# Reading a Nanobody Interface with Arsenate Reductase

An exposed aspartate projects from a helix of arsenate reductase from Kribbella, presenting its negative charge to a designed nanobody. Another aspartate lies a turn away, and a neighbouring strand adds an arginine to the site.

Target sequence: MTDHLAWAPAACTLPTAEQPLRVAEFDQLFADHLRNANRVDPQTLDLTLAAEARDTTADLTARESECCSFFAFTLTEPTDGHFHLRIGVPPTQVAVLDGLADRLPA

Starting nanobody sequence: QVQLQESGGGLVQAGGSLRLSCTTSGFISDIQYYSWFRQAPGEEREFVGRISEYSDYTRYADSVKGRFTISRDNAKNTFYLQMNSLKTEDTAVYYCAARDIRRLLDYWGQGTQVTVSS

Predicted starting complex, target first:
Amino acid sequence: MTDHLAWAPAACTLPTAEQPLRVAEFDQLFADHLRNANRVDPQTLDLTLAAEARDTTADLTARESECCSFFAFTLTEPTDGHFHLRIGVPPTQVAVLDGLADRLPA
Amino acid sequence: QVQLQESGGGLVQAGGSLRLSCTTSGFISDIQYYSWFRQAPGEEREFVGRISEYSDYTRYADSVKGRFTISRDNAKNTFYLQMNSLKTEDTAVYYCAARDIRRLLDYWGQGTQVTVSS
Repeated sequence: MTDHLAWAPAACTLPTAEQPLRVAEFDQLFADHLRNANRVDPQTLDLTLAAEARDTTADLTARESECCSFFAFTLTEPTDGHFHLRIGVPPTQVAVLDGLADRLPA
Repeated sequence: QVQLQESGGGLVQAGGSLRLSCTTSGFISDIQYYSWFRQAPGEEREFVGRISEYSDYTRYADSVKGRFTISRDNAKNTFYLQMNSLKTEDTAVYYCAARDIRRLLDYWGQGTQVTVSS
């Protein structure tokens, strides 16, 4: 017998390539604080964010992980006014990471 | 740096089809995706669609969904815009572009004219 919960809250949807994360909150975070991006490999995206965004980013990624566990989020401690958010996915979710990368601001 | 050259533009009647090509050459860096944009006279440059370097993920502007398809041939360093069911409002100079994700900016081609007559 499984102990699996069969429901998800209405506000908690699985990401797709068209809607990879909580779109509005991540879009706003990136518009305000993204400094640099590096696609380390097809499964890994490394983002450089302004240091003042650290707590907001930690909260947002923790909430996203509660809805979908295939994201691997790692945050560094701030150094010289910025920190890194590393986002990893399994091979089957590369398109989801592509959808996220598509939304990064210019 | 990457260089891009569009081709395949021309005059076509409404309802017709046209296929644009974008050939890439030169030094290839951290390209996240390739895009098509268009610009009609007196208008701002408008996003048409893009295709990811790392998967078959594509995204299109609402105005072209279902009519335009982006594809690529990596062996030829070329990506395409297949335009079907063309309308007079599709008349524009079409540009291909490549996003350098590390610099967060695009490299652009020179453009190719597409004219859709009624």

All structures and binding changes here are computed rather than measured.

That first aspartate is target D102. In the starting model it forms salt bridges with binder R50 and R59, while binder Y33 and Y57 rest against it. Target D98 takes hydrogen bonds from binder S52 and S55, and target R39 meets binder Q32, Y54 and I101. Each variant below mutates the working design, meaning the best nanobody so far, and is compared with it.

## 1. S52->R

What happens when a small serine in CDR2 becomes arginine?

Result: Computed binding goes down sharply. S52 sits against target D98 and hydrogen bonds to it, whereas the R52 variant cannot be placed reliably. Arginine complements the charge of aspartate, but it is probably too large for this space.

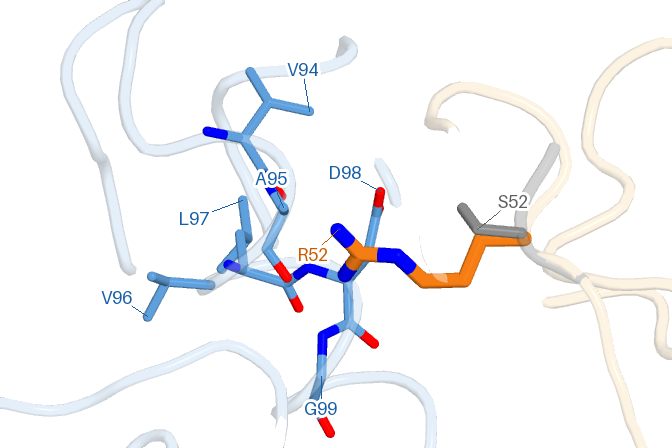
S52->R overlaid on the earlier pose near target V94, A95 and D98, with the old side chain gray, the new one orange and target residues blue. Here and below, any dashes link polar atoms that lie close in one sampled model; the text counts only contacts that most of the models share.

## 2. R59->E

How does reversing a charge in CDR2 affect the design?

Result: The modelled interaction gets much weaker. R59 forms a salt bridge with target D102, and with glutamate no dependable complex emerges. The likely cause is that an attraction becomes a repulsion between carboxylates.

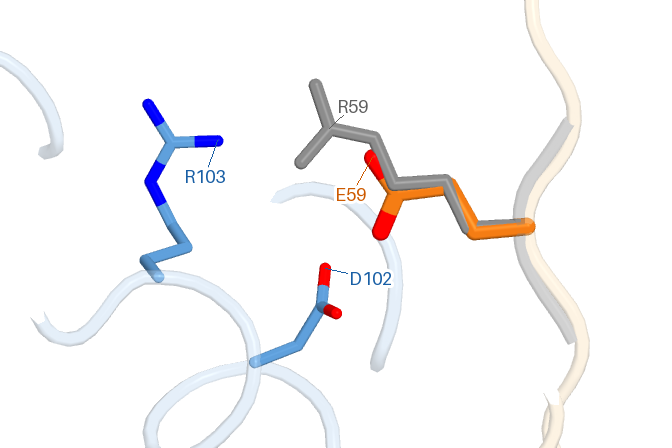
R59->E overlaid on the earlier pose, with target D102 and R103.

## 3. R99->K

What follows from exchanging arginine for lysine in CDR3?

Result: Predicted binding is greatly reduced. Binder R99 only grazes target L104, P105 and A106, yet the lysine variant has no well-defined placement. Such light contacts do not explain the loss, though arginine may help shape the loop.

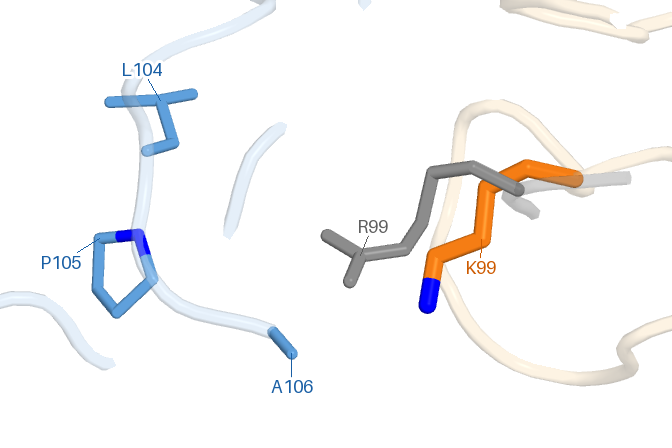
R99->K beside target L104, P105 and A106.

## 4. R50->I

How does the nanobody fare with isoleucine at this CDR2 position?

Result: The mutation is predicted to impair binding severely. Isoleucine cannot reproduce the salt bridge between R50 and target D102, and the binding arrangement becomes uncertain. A short hydrocarbon presumably leaves the aspartate's charge less well compensated.

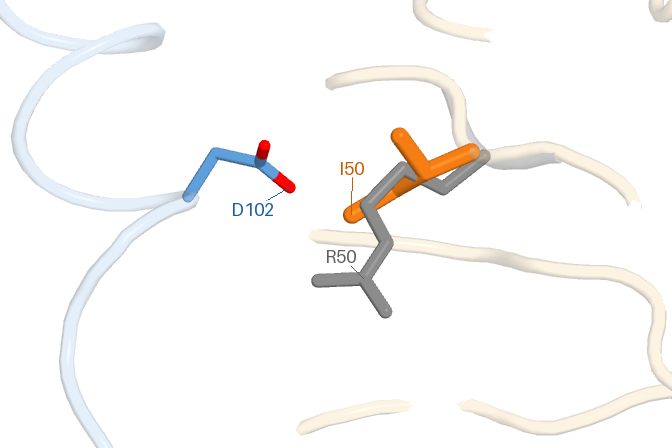
R50->I overlaid on the earlier pose, with target D102.

## 5. Y33->F

What does removing a hydroxyl from this CDR1 ring do?

Result: Computed binding goes up sharply, and F33 joins the working design. Y33 rests on target D102, while F33 lies against D98, A101 and D102. The ring may settle more closely on the helix without a hydroxyl to accommodate.

Elsewhere, binder I101 gains a backbone-to-backbone hydrogen bond with target R39 but leaves A37, and binder R103 hydrogen bonds to the backbone of target P105. Binder Q32 leaves target A101 and trades its hydrogen bond to R39 for simple packing.

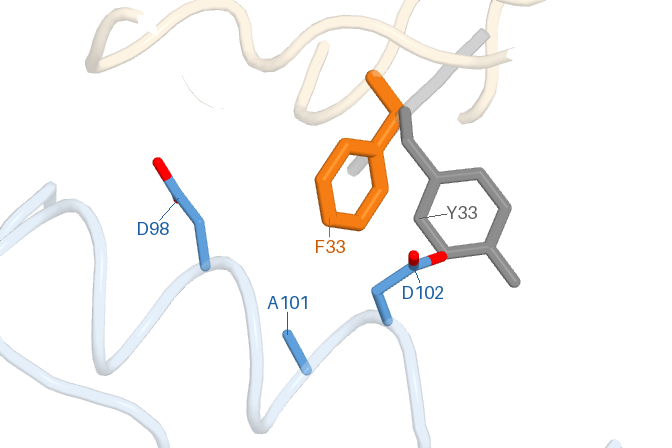
Y33->F with target D98, A101 and D102.

## 6. D30->S

What if an aspartate in CDR1 becomes serine?

Result: Predicted binding is essentially unchanged, so D30 stays. Neither side chain keeps a lasting contact with the target. Nearby, binder Q32 gains hydrogen bonds to target R39 and D98, while binder F33 leaves D98 and binder I101 loses its backbone bond. These shifts may offset one another.

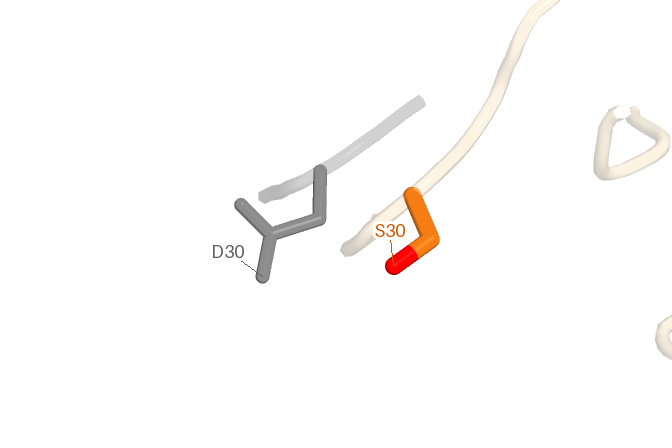
D30->S, with no target residue close enough to be drawn.

## 7. R50->N

How does a polar but neutral residue perform at position 50?

Result: The modelled interaction gets far weaker. The salt bridge to target D102 is removed, and the nanobody finds no convincing position. Asparagine can donate hydrogen bonds, but like isoleucine it lacks the charge and reach that appear to matter here.

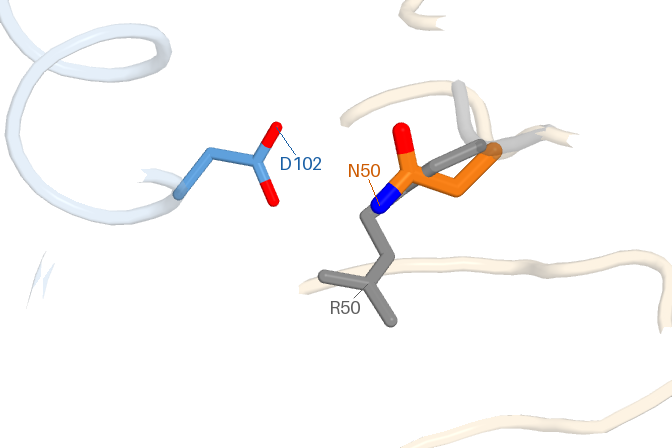
R50->N overlaid on the earlier pose, with target D102.

## 8. R50->I

What does isoleucine do at position 50 now that F33 is present?

Result: Computed binding again goes down steeply. With the arginine's pairing to target D102 gone, the complex cannot be modelled with confidence. The broader packing of F33 apparently cannot replace that charged contact.

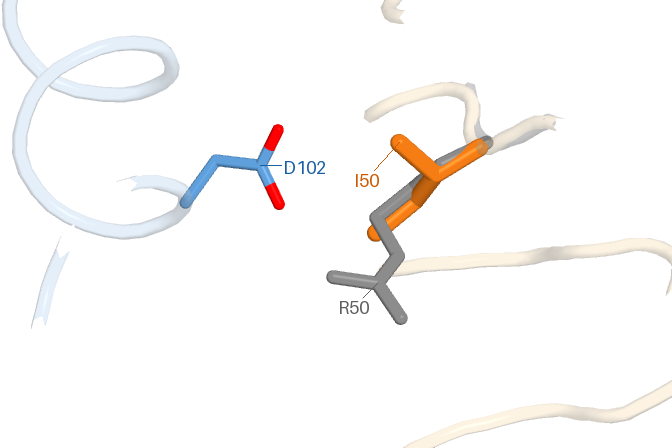
R50->I in the F33 design, overlaid on the earlier pose beside target D102.

## 9. Y57->N

What happens when this CDR2 tyrosine becomes asparagine?

Result: The mutation is predicted to diminish binding greatly. Y57 covers target A17, D98, G99 and D102 and hydrogen bonds to D102, whereas N57 touches only A95. The nanobody shifts, and new contacts, including binder L104 against target L34, do not compensate. Glycine has no side chain, so target G99 probably leaves a shallow patch that a broad ring covers well.

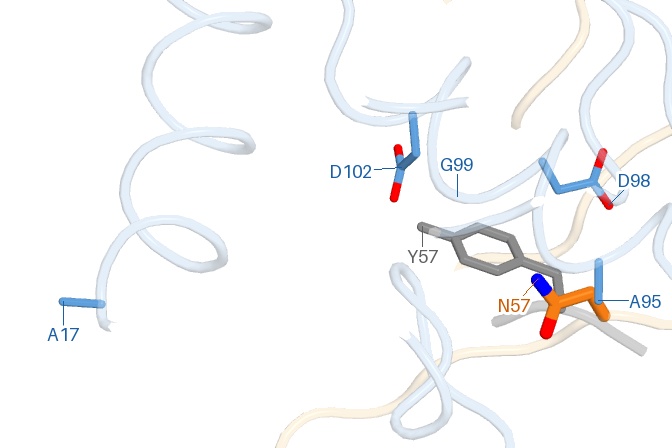
Y57->N with target A17, A95, D98, G99 and D102.

## 10. F33->M

How does methionine compare with phenylalanine in CDR1?

Result: Predicted binding is much reduced. M33 still meets target D98 and D102 but misses A101. Binder I101 loses its hold on target R39 and binder R103 its bond to target P105, although binder R102 gains a hydrogen bond to target N38. Hydrophobicity alone seems insufficient, and the rigid shape of the phenyl ring may support the neighbouring contacts.

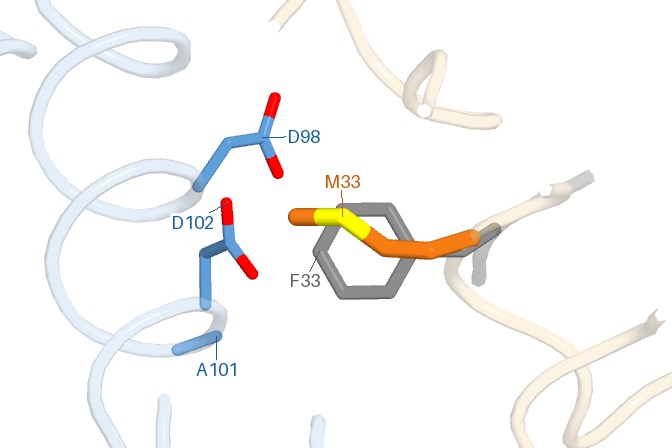
F33->M with target D98, A101 and D102.

## 11. Y54->F

What is the effect of removing the hydroxyl at position 54 in CDR2?

Result: Computed binding goes down a long way. Y54 leans on target R39 and P42, but F54 holds no consistent contact. The nanobody moves, separating binder Q32 from target R39, binder F33 from target D98 and binder Y57 from target A17. No hydrogen bond from the Y54 hydroxyl is seen, so its exact role is unclear.

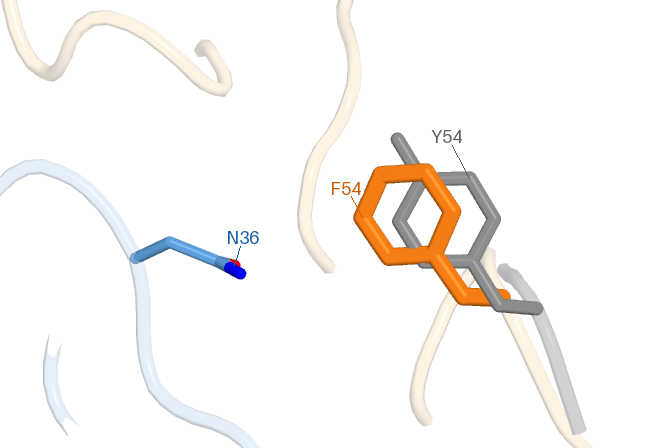
Y54->F near target N36, with the earlier binder overlaid on the new pose.

## 12. Y57->H

How does histidine's ring serve at position 57?

Result: The modelled interaction gets much weaker. H57 keeps the hydrogen bond to target D102 and still lies on D98 and G99, but it loses the packing against A17 and D102. Binder F33 also leaves target D98. This suggests that the hydrogen bond cannot make up for a smaller, more polar ring.

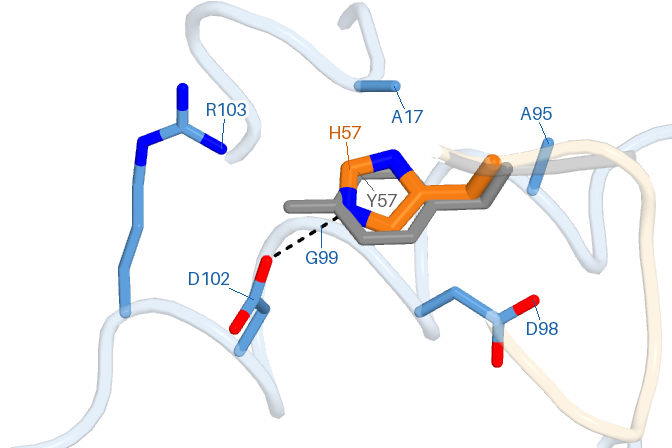
Y57->H with target A17, D98, G99, D102 and R103.

## 13. Y57->L

What if position 57 carries leucine?

Result: Predicted binding is heavily reduced. Tyrosine's spread across target A17 and the helix gives way to an uncertain placement. Leucine is hydrophobic, but its branched shape probably cannot imitate a flat aromatic face.

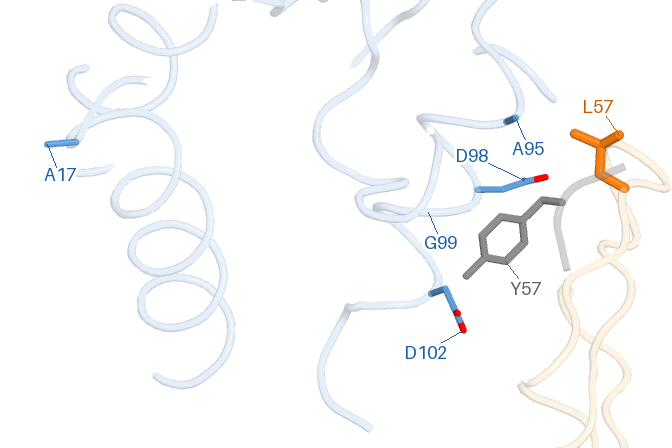
Y57->L near target A17, A95, D98, G99 and D102.

## 14. Y57->F

How does phenylalanine fare in the same place?

Result: Computed binding stays about level, and the working design keeps Y57. F57 covers target A17, D98, G99 and D102 as tyrosine does. The hydrogen bond to D102 disappears, while binder Q32 gains one to target R39. The six-membered ring thus appears to matter more here than its hydroxyl.

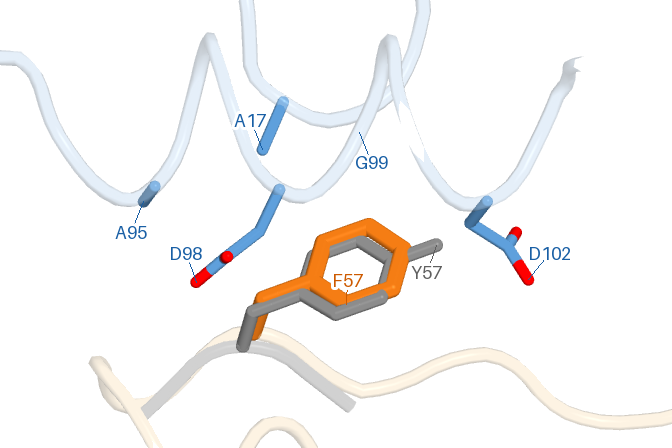
Y57->F with target A17, A95, D98, G99 and D102.

## 15. Y57->R

What does a positive charge bring to position 57?

Result: Arginine is predicted to impair binding badly. The ring that lies over target G99 is gone, and no trustworthy arrangement takes its place. Even between target D98 and D102, shape seems to count for more than an opposite charge.

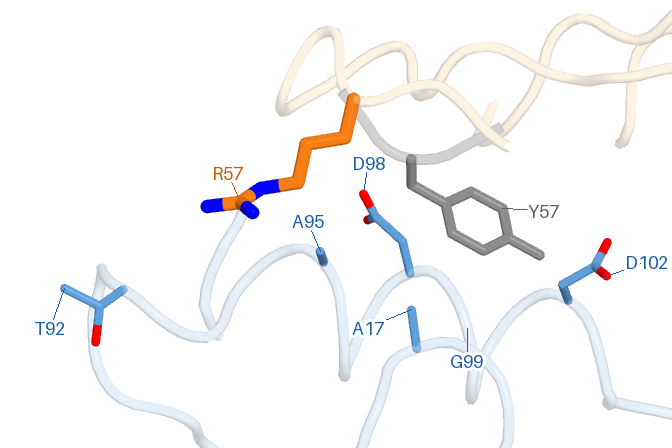
Y57->R with target A17, T92, D98, G99 and D102.

## 16. Y57->V

How does the design respond to valine at position 57?

Result: Computed binding goes down markedly, and the model cannot settle where the nanobody sits. Valine is probably too short to span target A17 and the helix as tyrosine does.

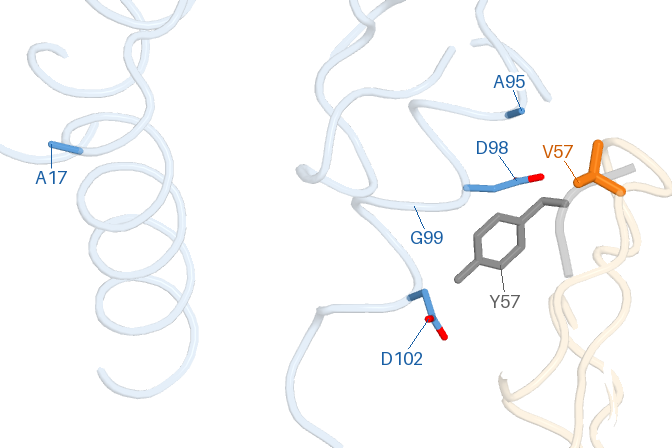
Y57->V beside target A17, A95, D98, G99 and D102.

## 17. Q32->N

What happens when this CDR1 amide is shortened by a methylene group?

Result: Predicted binding is improved, and N32 is carried forward. Q32 only rests against target R39, whereas N32 hydrogen bonds to both R39 and D98. An amide can accept a bond from arginine while donating one to aspartate. Glutamine reaches the same partners in variant 6 with no net gain, so asparagine may make these bonds at less cost in flexibility or neighbouring contacts.

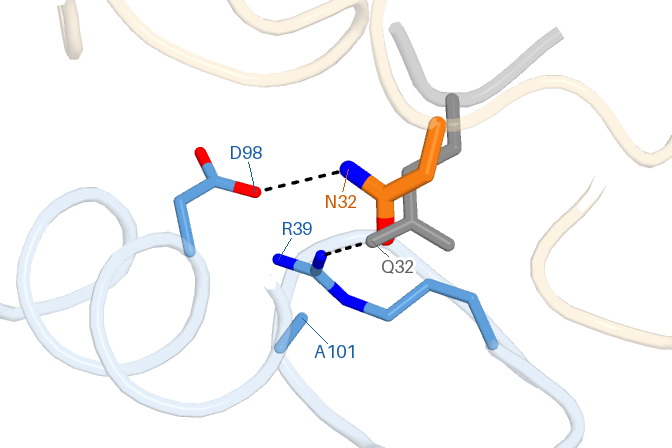
Q32->N with target R39, D98 and A101.

## 18. S52->Y

What follows when tyrosine takes the place of serine 52?

Result: The modelled interaction gets far weaker. The close hydrogen bond from S52 to target D98 gives way to a poorly defined complex. Tyrosine also has a hydroxyl, but carries it much farther from the backbone. As with arginine, crowding is the likely problem.

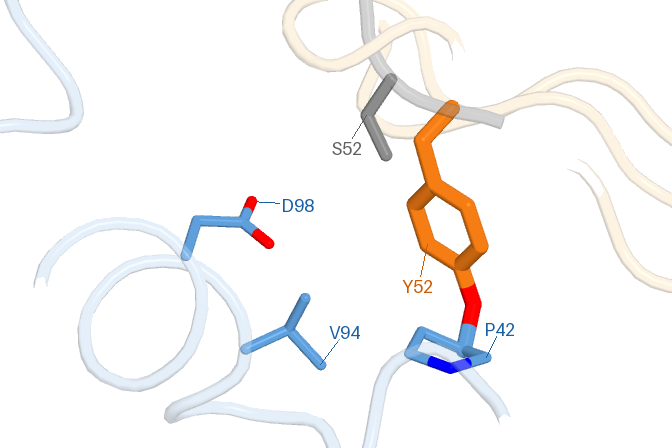
S52->Y with target P42, V94 and D98.

## 19. I101->L

How does leucine compare with its isomer in CDR3?

Result: Predicted binding is about the same, so I101 remains. Binder I101 lies against target R39, while L101 only brushes target A37, R39, L45, A101 and L104. The exact branching of this hydrophobic side chain seems to matter little.

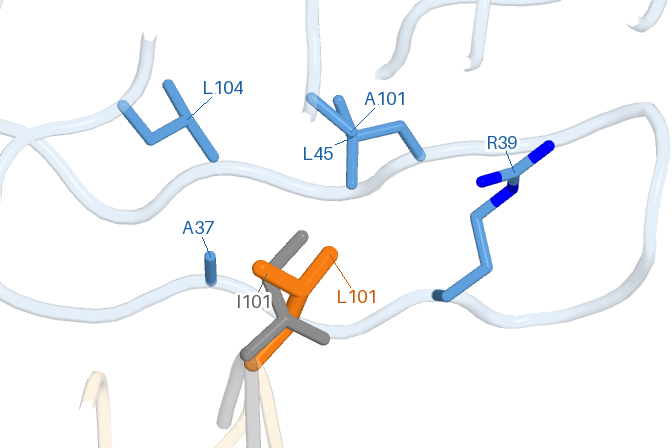
I101->L with target A37, R39, L45, A101 and L104.

## The final design

The best design overall is variant 17, which carries Q32->N/Y33->F. Its predicted binding is greatly improved over the start, and its interface is modelled with confidence.

Final nanobody sequence: QVQLQESGGGLVQAGGSLRLSCTTSGFISDINFYSWFRQAPGEEREFVGRISEYSDYTRYADSVKGRFTISRDNAKNTFYLQMNSLKTEDTAVYYCAARDIRRLLDYWGQGTQVTVSS

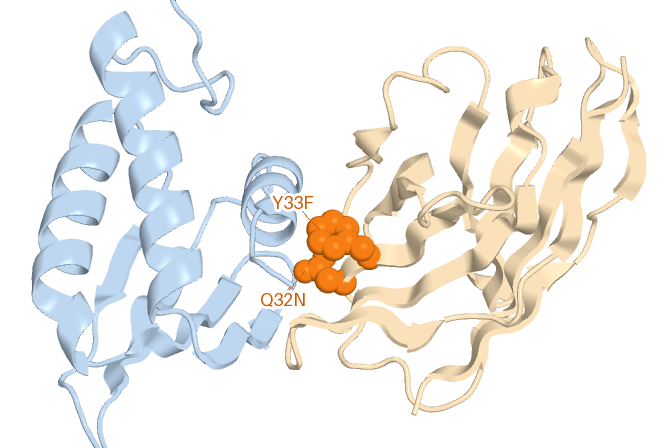
The whole final complex, with the target pale blue, the binder pale orange and the side chains that differ from the start as orange spheres.

## What this target wants from a binder

The predictions favor treating the helix's aspartates differently. Target D102 suits long, positive side chains, supplied by binder R50 and R59. Target D98 suits small hydrogen-bonding ones, namely binder S52, the untested S55, and N32, which also reaches target R39.

Around these polar contacts, the predictions favor particular aromatic rings on the binder: phenylalanine at 33 against the helix, tyrosine at 54 against target R39 and P42, and either at 57 over target G99. The same tyrosine-to-phenylalanine exchange is predicted to help at 33, harm at 54 and make little difference at 57, so each hydroxyl needs judging in its own setting.

Binder positions 30 and 101 tolerate the mutations tried. The models argue against removing the positive charge at 50, reversing it at 59, adding bulk at 52, or giving up the six-membered rings at 33 and 57. They also favor keeping binder R99, where even lysine is predicted to diminish binding greatly despite the arginine's light contact with the target.